# Tuning a minibinder against a START domain protein

The surface this binder covers is a largely hydrophobic stretch of helix and its neighboring loops on a START domain-containing protein from Pelagomonadales. The binder is a helical miniprotein of 93 residues.

Target sequence: MASQTHISPLLFLAAIATAAAKLTPEWRVVSAAKGVTTRARIDATSQLCAVHGEAVVEASVAELMSVFGDLDQHGHWDATLVDAREWTGADGGTYVYQRFKQPWPVRDRELVLRRREWRRNQTVSVHFESVDEGTPVAPGAVRTLAHTVWWNFTAVSETETLISHYSCVDPGGAIPAWARDLAVQRWCQSQILALVDTARRLGLRPVPAFASWGAPRAVELLRADPPPQPRVTPASAPFQFEPR

Starting binder: MKLSKKQREFLKTLLDLQSLLFQMFSNMGADEDDVDFVFDKIKKDAKKKGVKFSEKKLKEVKEKLKKALKEGKIYEFFYGDGGWYDNTKSLFS

Computed backbone of the complex, before any changes:
Amino acid sequence: MASQTHISPLLFLAAIATAAAKLTPEWRVVSAAKGVTTRARIDATSQLCAVHGEAVVEASVAELMSVFGDLDQHGHWDATLVDAREWTGADGGTYVYQRFKQPWPVRDRELVLRRREWRRNQTVSVHFESVDEGTPVAPGAVRTLAHTVWWNFTAVSETETLISHYSCVDPGGAIPAWARDLAVQRWCQSQILALVDTARRLGLRPVPAFASWGAPRAVELLRADPPPQPRVTPASAPFQFEPR
Amino acid sequence: MKLSKKQREFLKTLLDLQSLLFQMFSNMGADEDDVDFVFDKIKKDAKKKGVKFSEKKLKEVKEKLKKALKEGKIYEFFYGDGGWYDNTKSLFS
């Protein structure tokens, strides 16, 4: 059945994403290309950029989760990643250190992330939040402290996953607003596509702990409740929406 | 080589963009239309701020990035010898 006979042409969304390049305090669709719908806003008080991306991808939840368990593969996402370490903290949580090389005279960036994972119904959630943990600062590097990321993976079938990605980031530096807006438009799309490409290209085997994650009725109790996720309100379609 | 105050400040802005632009073209799926947009905005910003620069060299740097994008040599364009720092500094010589 051709769903397009019931819905306004999607070509409209691509044009809207281009026209909506400027960020506002309200969520707006900024891209709907390559199978990824991206929404963005800027918080008027903190000036942080918030972005949300959504896509159905042909990879299982277990395959997607394998990327987070392999530190050696993170470099395939970002060629400037020159040091990465993972450890279990005193609270039992997983912590990740990353350092990104920058050319002189720009100082390398480094961050420590607390990674936490939950399963609720058919969804696996992964949360990364920058923390001020006592990892030694590399000589000359700058520690980044304003970074939070959510990944939600909902099994649609044994081979397909709905990805919902949220990032709240400080774009950093005294960069022009047009550069910030362009980067925000690309961020969620790039992260989702990179995750999928990494999982497929490297032939990663599903992580055994997640191999059964795809059953619609599987329920697991996590040790602690997940932190609240930001609620994303879809922007109104500005033109020829589907007839209601 | 002596840069005016406006040129030094604008060069710093361009150098601050290096990491972001590298990420966009290496990892975030930016394409040749994005190259055109970025360099059009750089040109407009420099003119708006009254910064003297070579439009010819700006176009040459734009084409170098398009070539690097087609050849998959984005890291070399931004971080290699004769890369982003040298190319952006050359706009003011």

Every structure here is a model, and every effect on binding comes from a computed interface score rather than an experiment.

At the outset, the binder's first helix lies along the target from Ile175 to Ala183. Its second helix gathers around target Trp178 and forms a salt bridge with target Arg186. Each mutant carries substitutions chosen by a script and is compared with the template, the best design so far.

## N27W and D45W

What happens when tryptophans replace binder Asn27 and Asp45? Predicted affinity falls. In the template, Asn27 on helix 1 only grazes target Asp78, while Asp45 on helix 2 hydrogen-bonds to target Trp178. The mutant has no reliable pose, but losing that hydrogen-bond acceptor is one plausible cost.

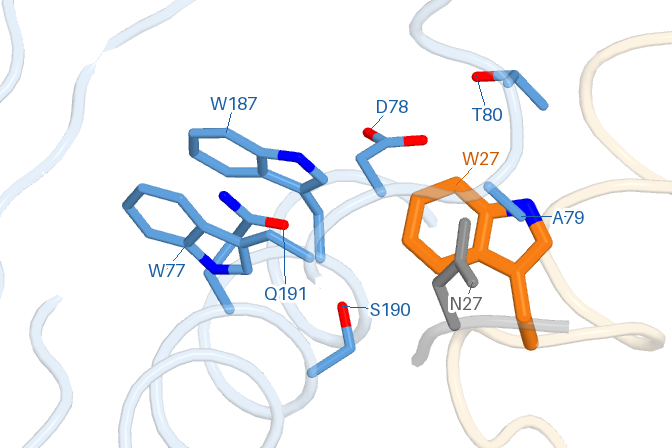
N27W near target Asp78, Trp187 and Ser190, with the old side chain gray, the new one orange and target residues blue. Only one of the repeated predictions is pictured each time, with dashes for its possible hydrogen bonds; only those that persist from model to model count as bonds in the text.

## N27L and K41F

How does the binder fare with N27L and K41F? The pair is predicted to be strongly deleterious. Binder Lys41, on helix 2, originally rests against target Trp178. Both substitutions trade polar groups for hydrophobic ones, but the mutant cannot be placed with confidence, so the cause stays open.

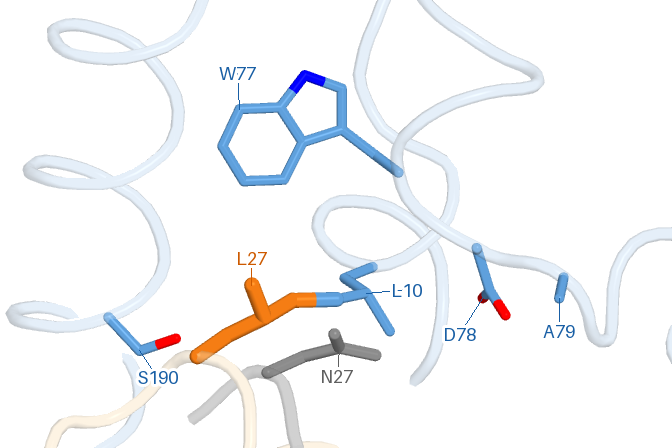
N27L beside target Trp77, Asp78 and Ala79.

## L15I and M28N

Do L15I and M28N make a difference? They are predicted to be neutral, and the template stays. Binder position 15 makes no lasting contact either way. In the binder's loop, Met28 lies against target Ala183 and Trp187, whereas Asn28 hydrogen-bonds to target Asp197 in a shifted pose. The backbone of binder Gly29 also switches partners, from target Arg186 to Lys34. New polar contacts may offset the lost packing.

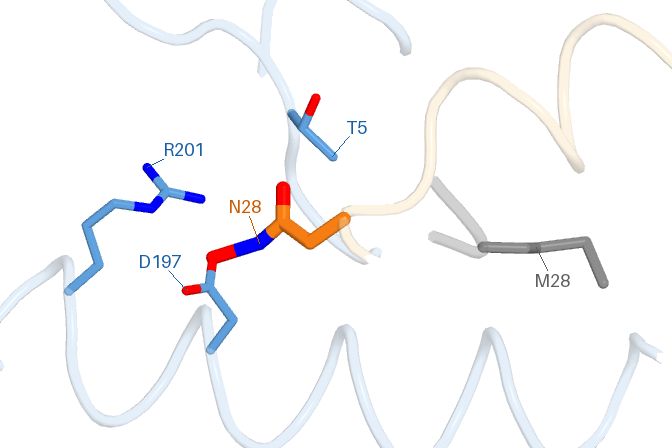
M28N near target Asp197 and Arg201, with the old binder laid onto the new pose.

## M28R and K41S

What about M28R together with K41S? Predicted affinity hardly moves. The pose shifts, and binder Arg28 forms a salt bridge with target Asp197, a gain perhaps offset by the like charge of target Arg201 nearby. Binder Ser41 still touches target Trp178, suggesting that this contact does not need lysine's length.

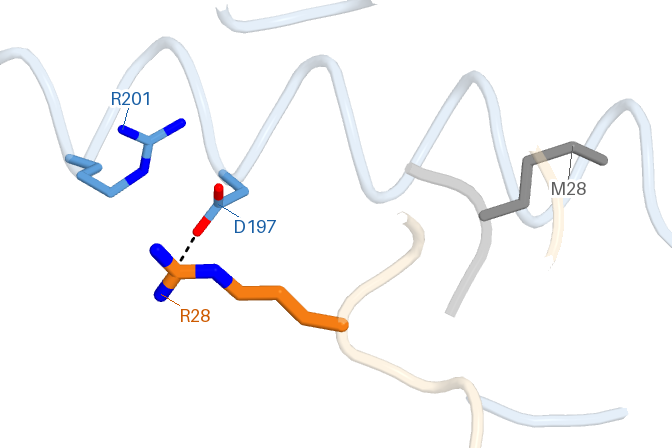
M28R with target Asp197 and Arg201, the old binder overlaid on the new pose.

## Q18R and Q23E

Does it matter if Q18R and Q23E put charges on helix 1? By the score, this mutant is about level with the template. Neither binder position holds a steady contact with the target before or after, which probably explains the tolerance.

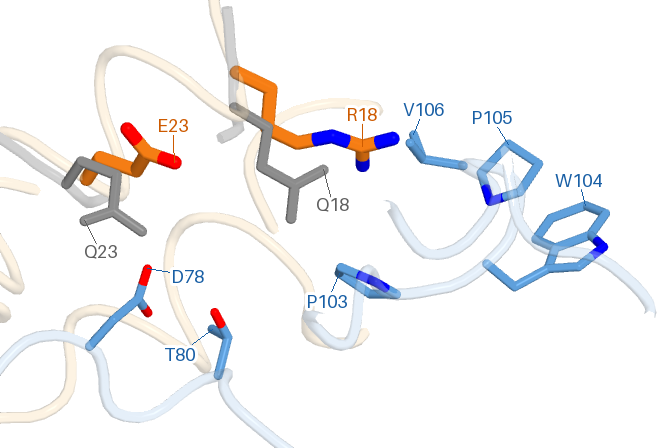
Q18R and Q23E with target Asp78, Thr80 and Pro103 through Val106.

## Q18K and M28E

And if the new charges come from Q18K and M28E? Predicted affinity falls sharply, and no dependable pose emerges. Since binder position 18 tolerates arginine, suspicion rests on Glu28. It is a poor match for methionine's hydrophobic site, and it could be repelled by target Asp197, the partner that asparagine and arginine find.

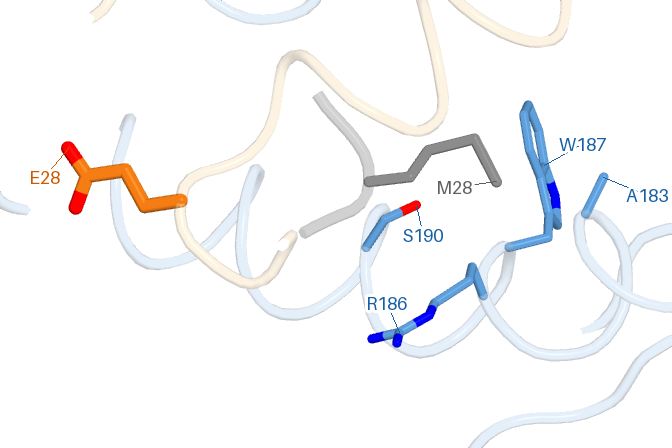
M28E laid onto the earlier pose, among target Ala183, Arg186, Trp187 and Ser190.

## N27F and V38L

What comes of pairing N27F with V38L? The mutant is far inferior by the score. Binder Val38 sits against target Trp178, where leucine might crowd the ring, though there is no trustworthy pose to check. Each hydrophobic replacement of binder Asn27 has scored poorly, but always alongside a change next to target Trp178, so the effects cannot be separated.

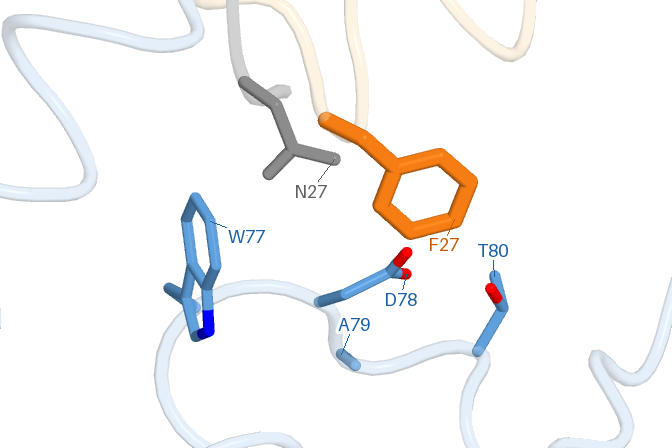
N27F beside target Trp77 through Thr80.

## Q23E and F37P

How do Q23E and F37P behave together? They are predicted to diminish binding greatly, leaving the pose uncertain. Q23E was tolerated earlier, which points to the proline. Binder Phe37 covers target Leu182, and proline both removes that ring and lacks the backbone NH that helps hold a helix together.

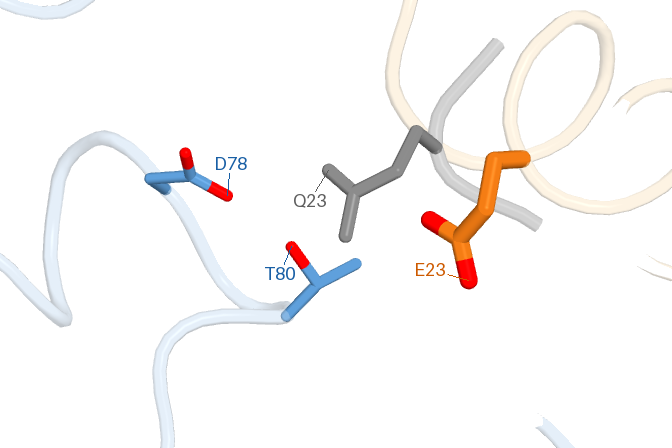
Q23E near target Asp78 and Thr80.

## D16N and I42L

What do the conservative substitutions D16N and I42L do? They are predicted to boost binding, and this mutant becomes the template. Binder Asp16 only brushes target Ala174 and Ile175, but Asn16 hydrogen-bonds to the backbone of Ala174. An amide can donate a hydrogen bond where a carboxylate cannot, which may explain the gain.

Binder Leu42 keeps isoleucine's contact with target Trp178 and could also contribute. As the pose shifts, binder Leu17 leaves that tryptophan and binder Gly29 loses its bond to target Arg186.

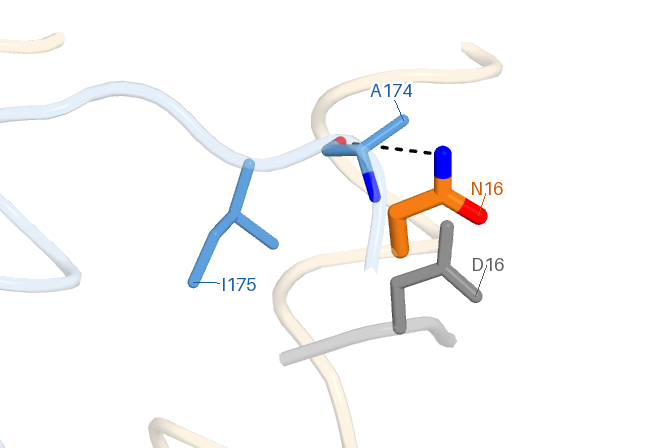
D16N beside target Ala174 and Ile175.

## F37H and K41A

How does helix 2 respond to F37H and K41A? The pair is predicted to be deleterious. Binder Phe37 touches target Ala20 and Leu182, while His37 keeps only Leu182. Binder Ala41 still meets target Trp178. The pose shifts, adding some packing for binder Leu17 and Asp45 but breaking the hydrogen bond from binder Asn16, apparently a poor trade.

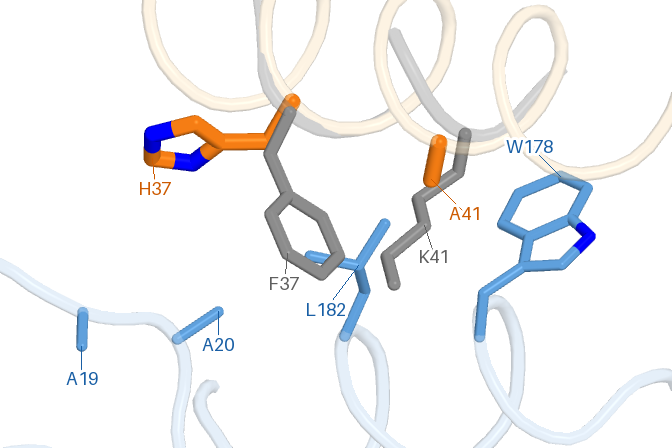
F37H and K41A with target Ala20, Trp178 and Leu182.

## F22D and K41R

Where do F22D and K41R lead? Predicted affinity falls steeply, with no convincing pose. In the template, binder Phe22 on helix 1 leans on target Pro103, a nonpolar contact that aspartate is ill suited to replace. K41R keeps the charge beside target Trp178 and looks milder, though its share is unknown.

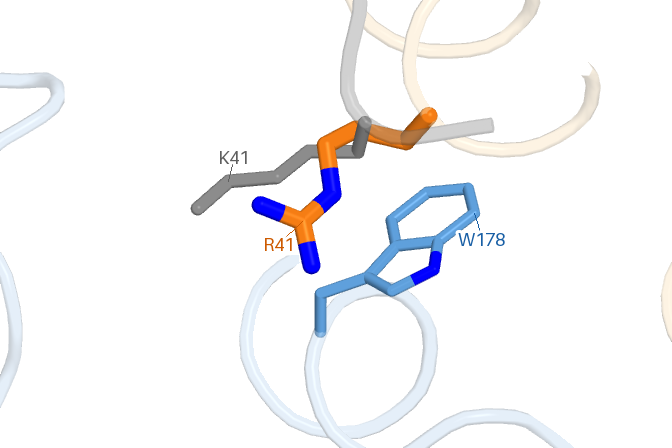
K41R next to target Trp178.

## L17M and D33W

What is the effect of L17M and D33W? It is predicted to be neutral, so neither is kept. Binder Met17 retains leucine's contacts with target Ile175 and Pro176 and also reaches Trp178. Binder Asp33 skims target Phe12 and Ile16, whereas Trp33 settles on target Ala19 and Ala20. The contacts do not explain why this extra packing earns nothing.

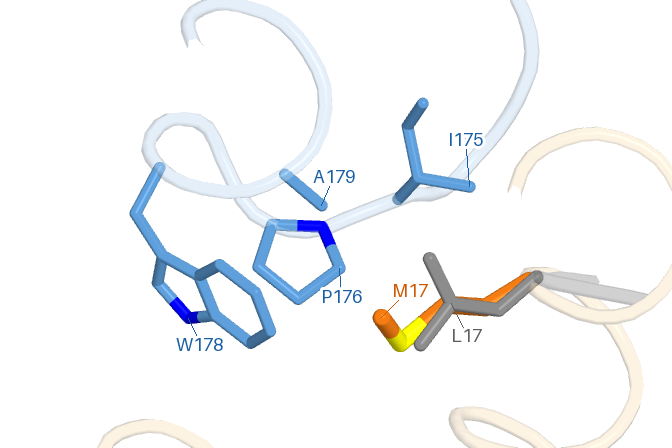
L17M among target Ile175, Pro176, Trp178 and Ala179.

## S19H and F37I

Do S19H and F37I move the prediction? The mutant scores about the same as the template. Binder Ser19 hydrogen-bonds to target Gln102 and touches Val106, while His19 simply rests on Gln102. Binder Ile37 scarcely reaches target Leu182. Neither the serine's bond nor the phenylalanine's ring appears essential.

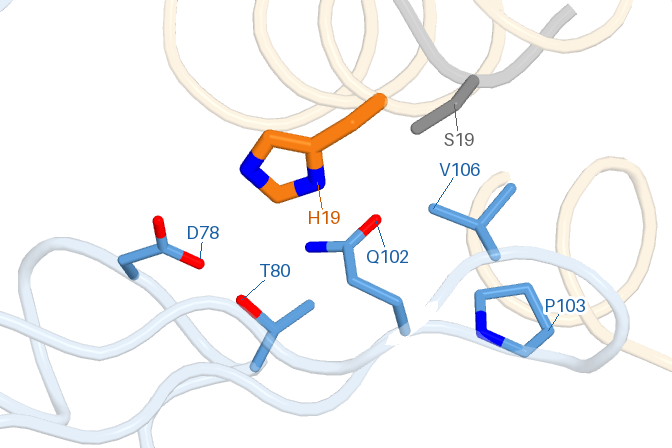
S19H near target Gln102, Pro103 and Val106.

## M28W and K41N

What happens with M28W and K41N? The pair is predicted to be beneficial, and both join the template. Binder Met28 was touching target Arg186 and Trp187; Trp28 keeps these and extends to Ala183 and Ser190. Its broad ring plausibly covers this face of the target helix more fully. Binder Asn41 stays against target Trp178, and its contribution cannot be separated out.

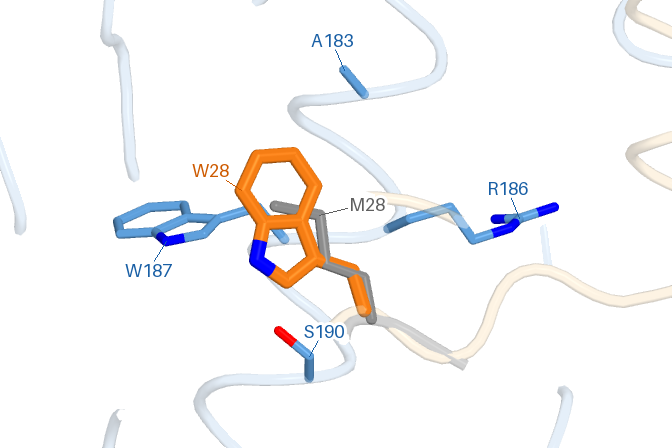
M28W with target Ala183, Arg186, Trp187 and Ser190.

## W28T and N41Y

What if the same positions change through W28T and N41Y? The result is markedly inferior by the score. The binder adopts a different pose, with Thr28 hydrogen-bonding to target Asp197, away from the patch that tryptophan covered. Binder Tyr41 keeps target Trp178, adds Asp181 and hydrogen-bonds to Gln185. These additions seemingly cannot make up for the lost packing.

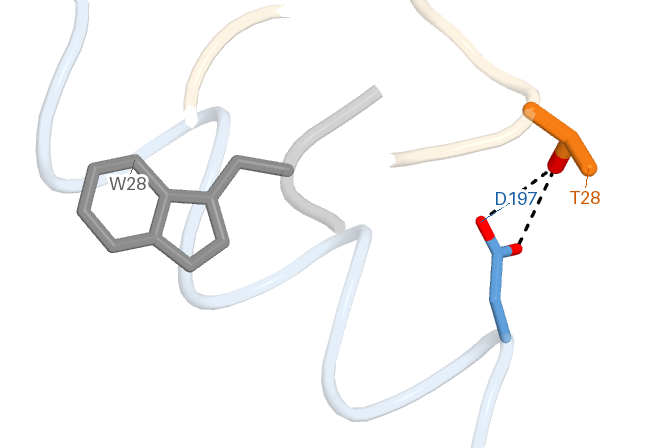
W28T beside target Asp197, with the old binder superimposed on the new pose.

## D34Q and N41V

How do D34Q and N41V fare on helix 2? They are predicted to diminish binding severely, and the pose is unresolved. Binder Asp34 forms the salt bridge with target Arg186, which neutral glutamine cannot reproduce. That is a likely cost, although valine, a branched residue with modest helix preference, may also fit poorly beside target Trp178.

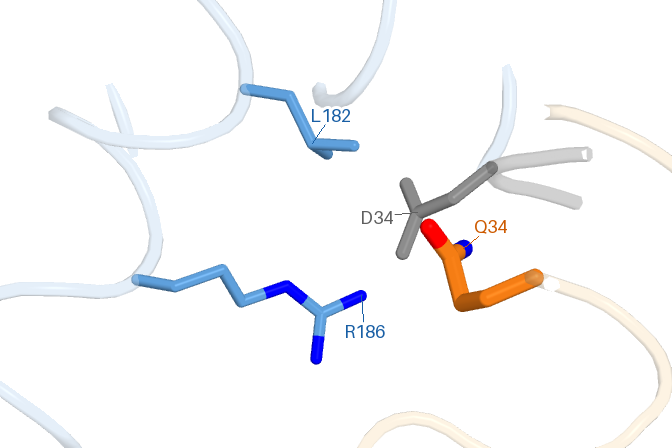
D34Q near target Leu182 and Arg186.

## L20M and Q23E

What do L20M and Q23E bring to helix 1? Predicted affinity falls. Binder Met20 meets target Ala179 and Ala183 just as leucine does, and binder position 23 still only grazes target Thr80. Elsewhere, binder Thr13 loses target Pro176, and binder Asn16 loses its bond to target Ala174. With Q23E tolerated earlier, the longer methionine may be nudging the helix out of place.

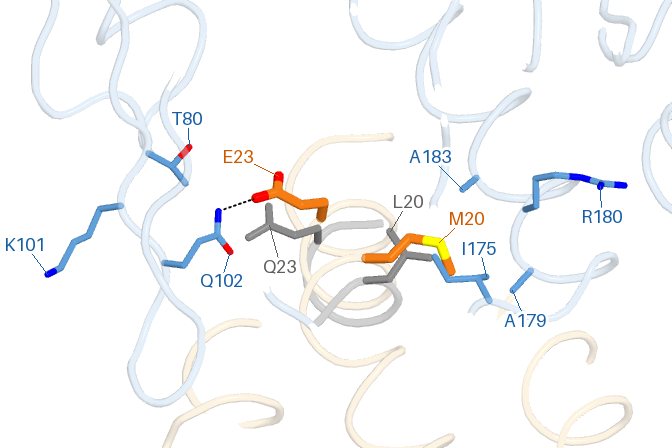
L20M and Q23E with target Thr80, Ala179 and Ala183.

## The resulting design

The best design carries D16N, M28W, K41N and I42L. It is far superior to the start by the score, and its interface is predicted with confidence.

Final binder: MKLSKKQREFLKTLLNLQSLLFQMFSNWGADEDDVDFVFDNLKKDAKKKGVKFSEKKLKEVKEKLKKALKEGKIYEFFYGDGGWYDNTKSLFS

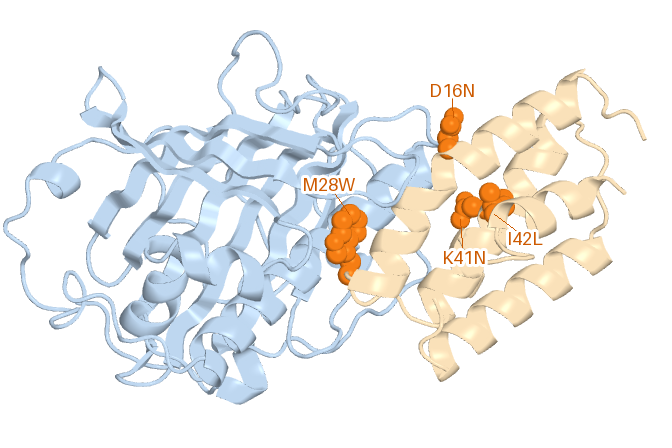
The whole final complex, with the target pale blue, the binder pale orange and the side chains that differ from the start as orange spheres.

## What this target wants from a binder

The predictions favor hydrophobic coverage of the target helix, supported by well-placed polar contacts. Target Trp178 is central, surrounded by binder Phe37, Val38, Asn41 and Leu42 and hydrogen-bonded to binder Asp45. Binder Thr13, Leu17, Leu20 and Met24 follow the target from Ile175 to Ala183, while binder Tyr79 rests on target Pro103.

The favored design offers an amide at position 16 for the backbone of target Ala174, a broad aromatic ring at 28 for the patch around target Trp187, and a carboxylate at 34 for target Arg186. Because substitutions came in pairs, these individual preferences remain inferences.

On the binder, the predictions argue against glutamate or threonine at 28, aspartate at 22, methionine at 20, proline at 37 and, less clearly, large hydrophobic residues at 27. Position 41 accepts the small polar serine and asparagine, while every other replacement there belongs to a lower-scoring mutant. Extra contact alone does not ensure higher predicted affinity, so judge each substitution by what the rest of the interface keeps as well as by what it adds.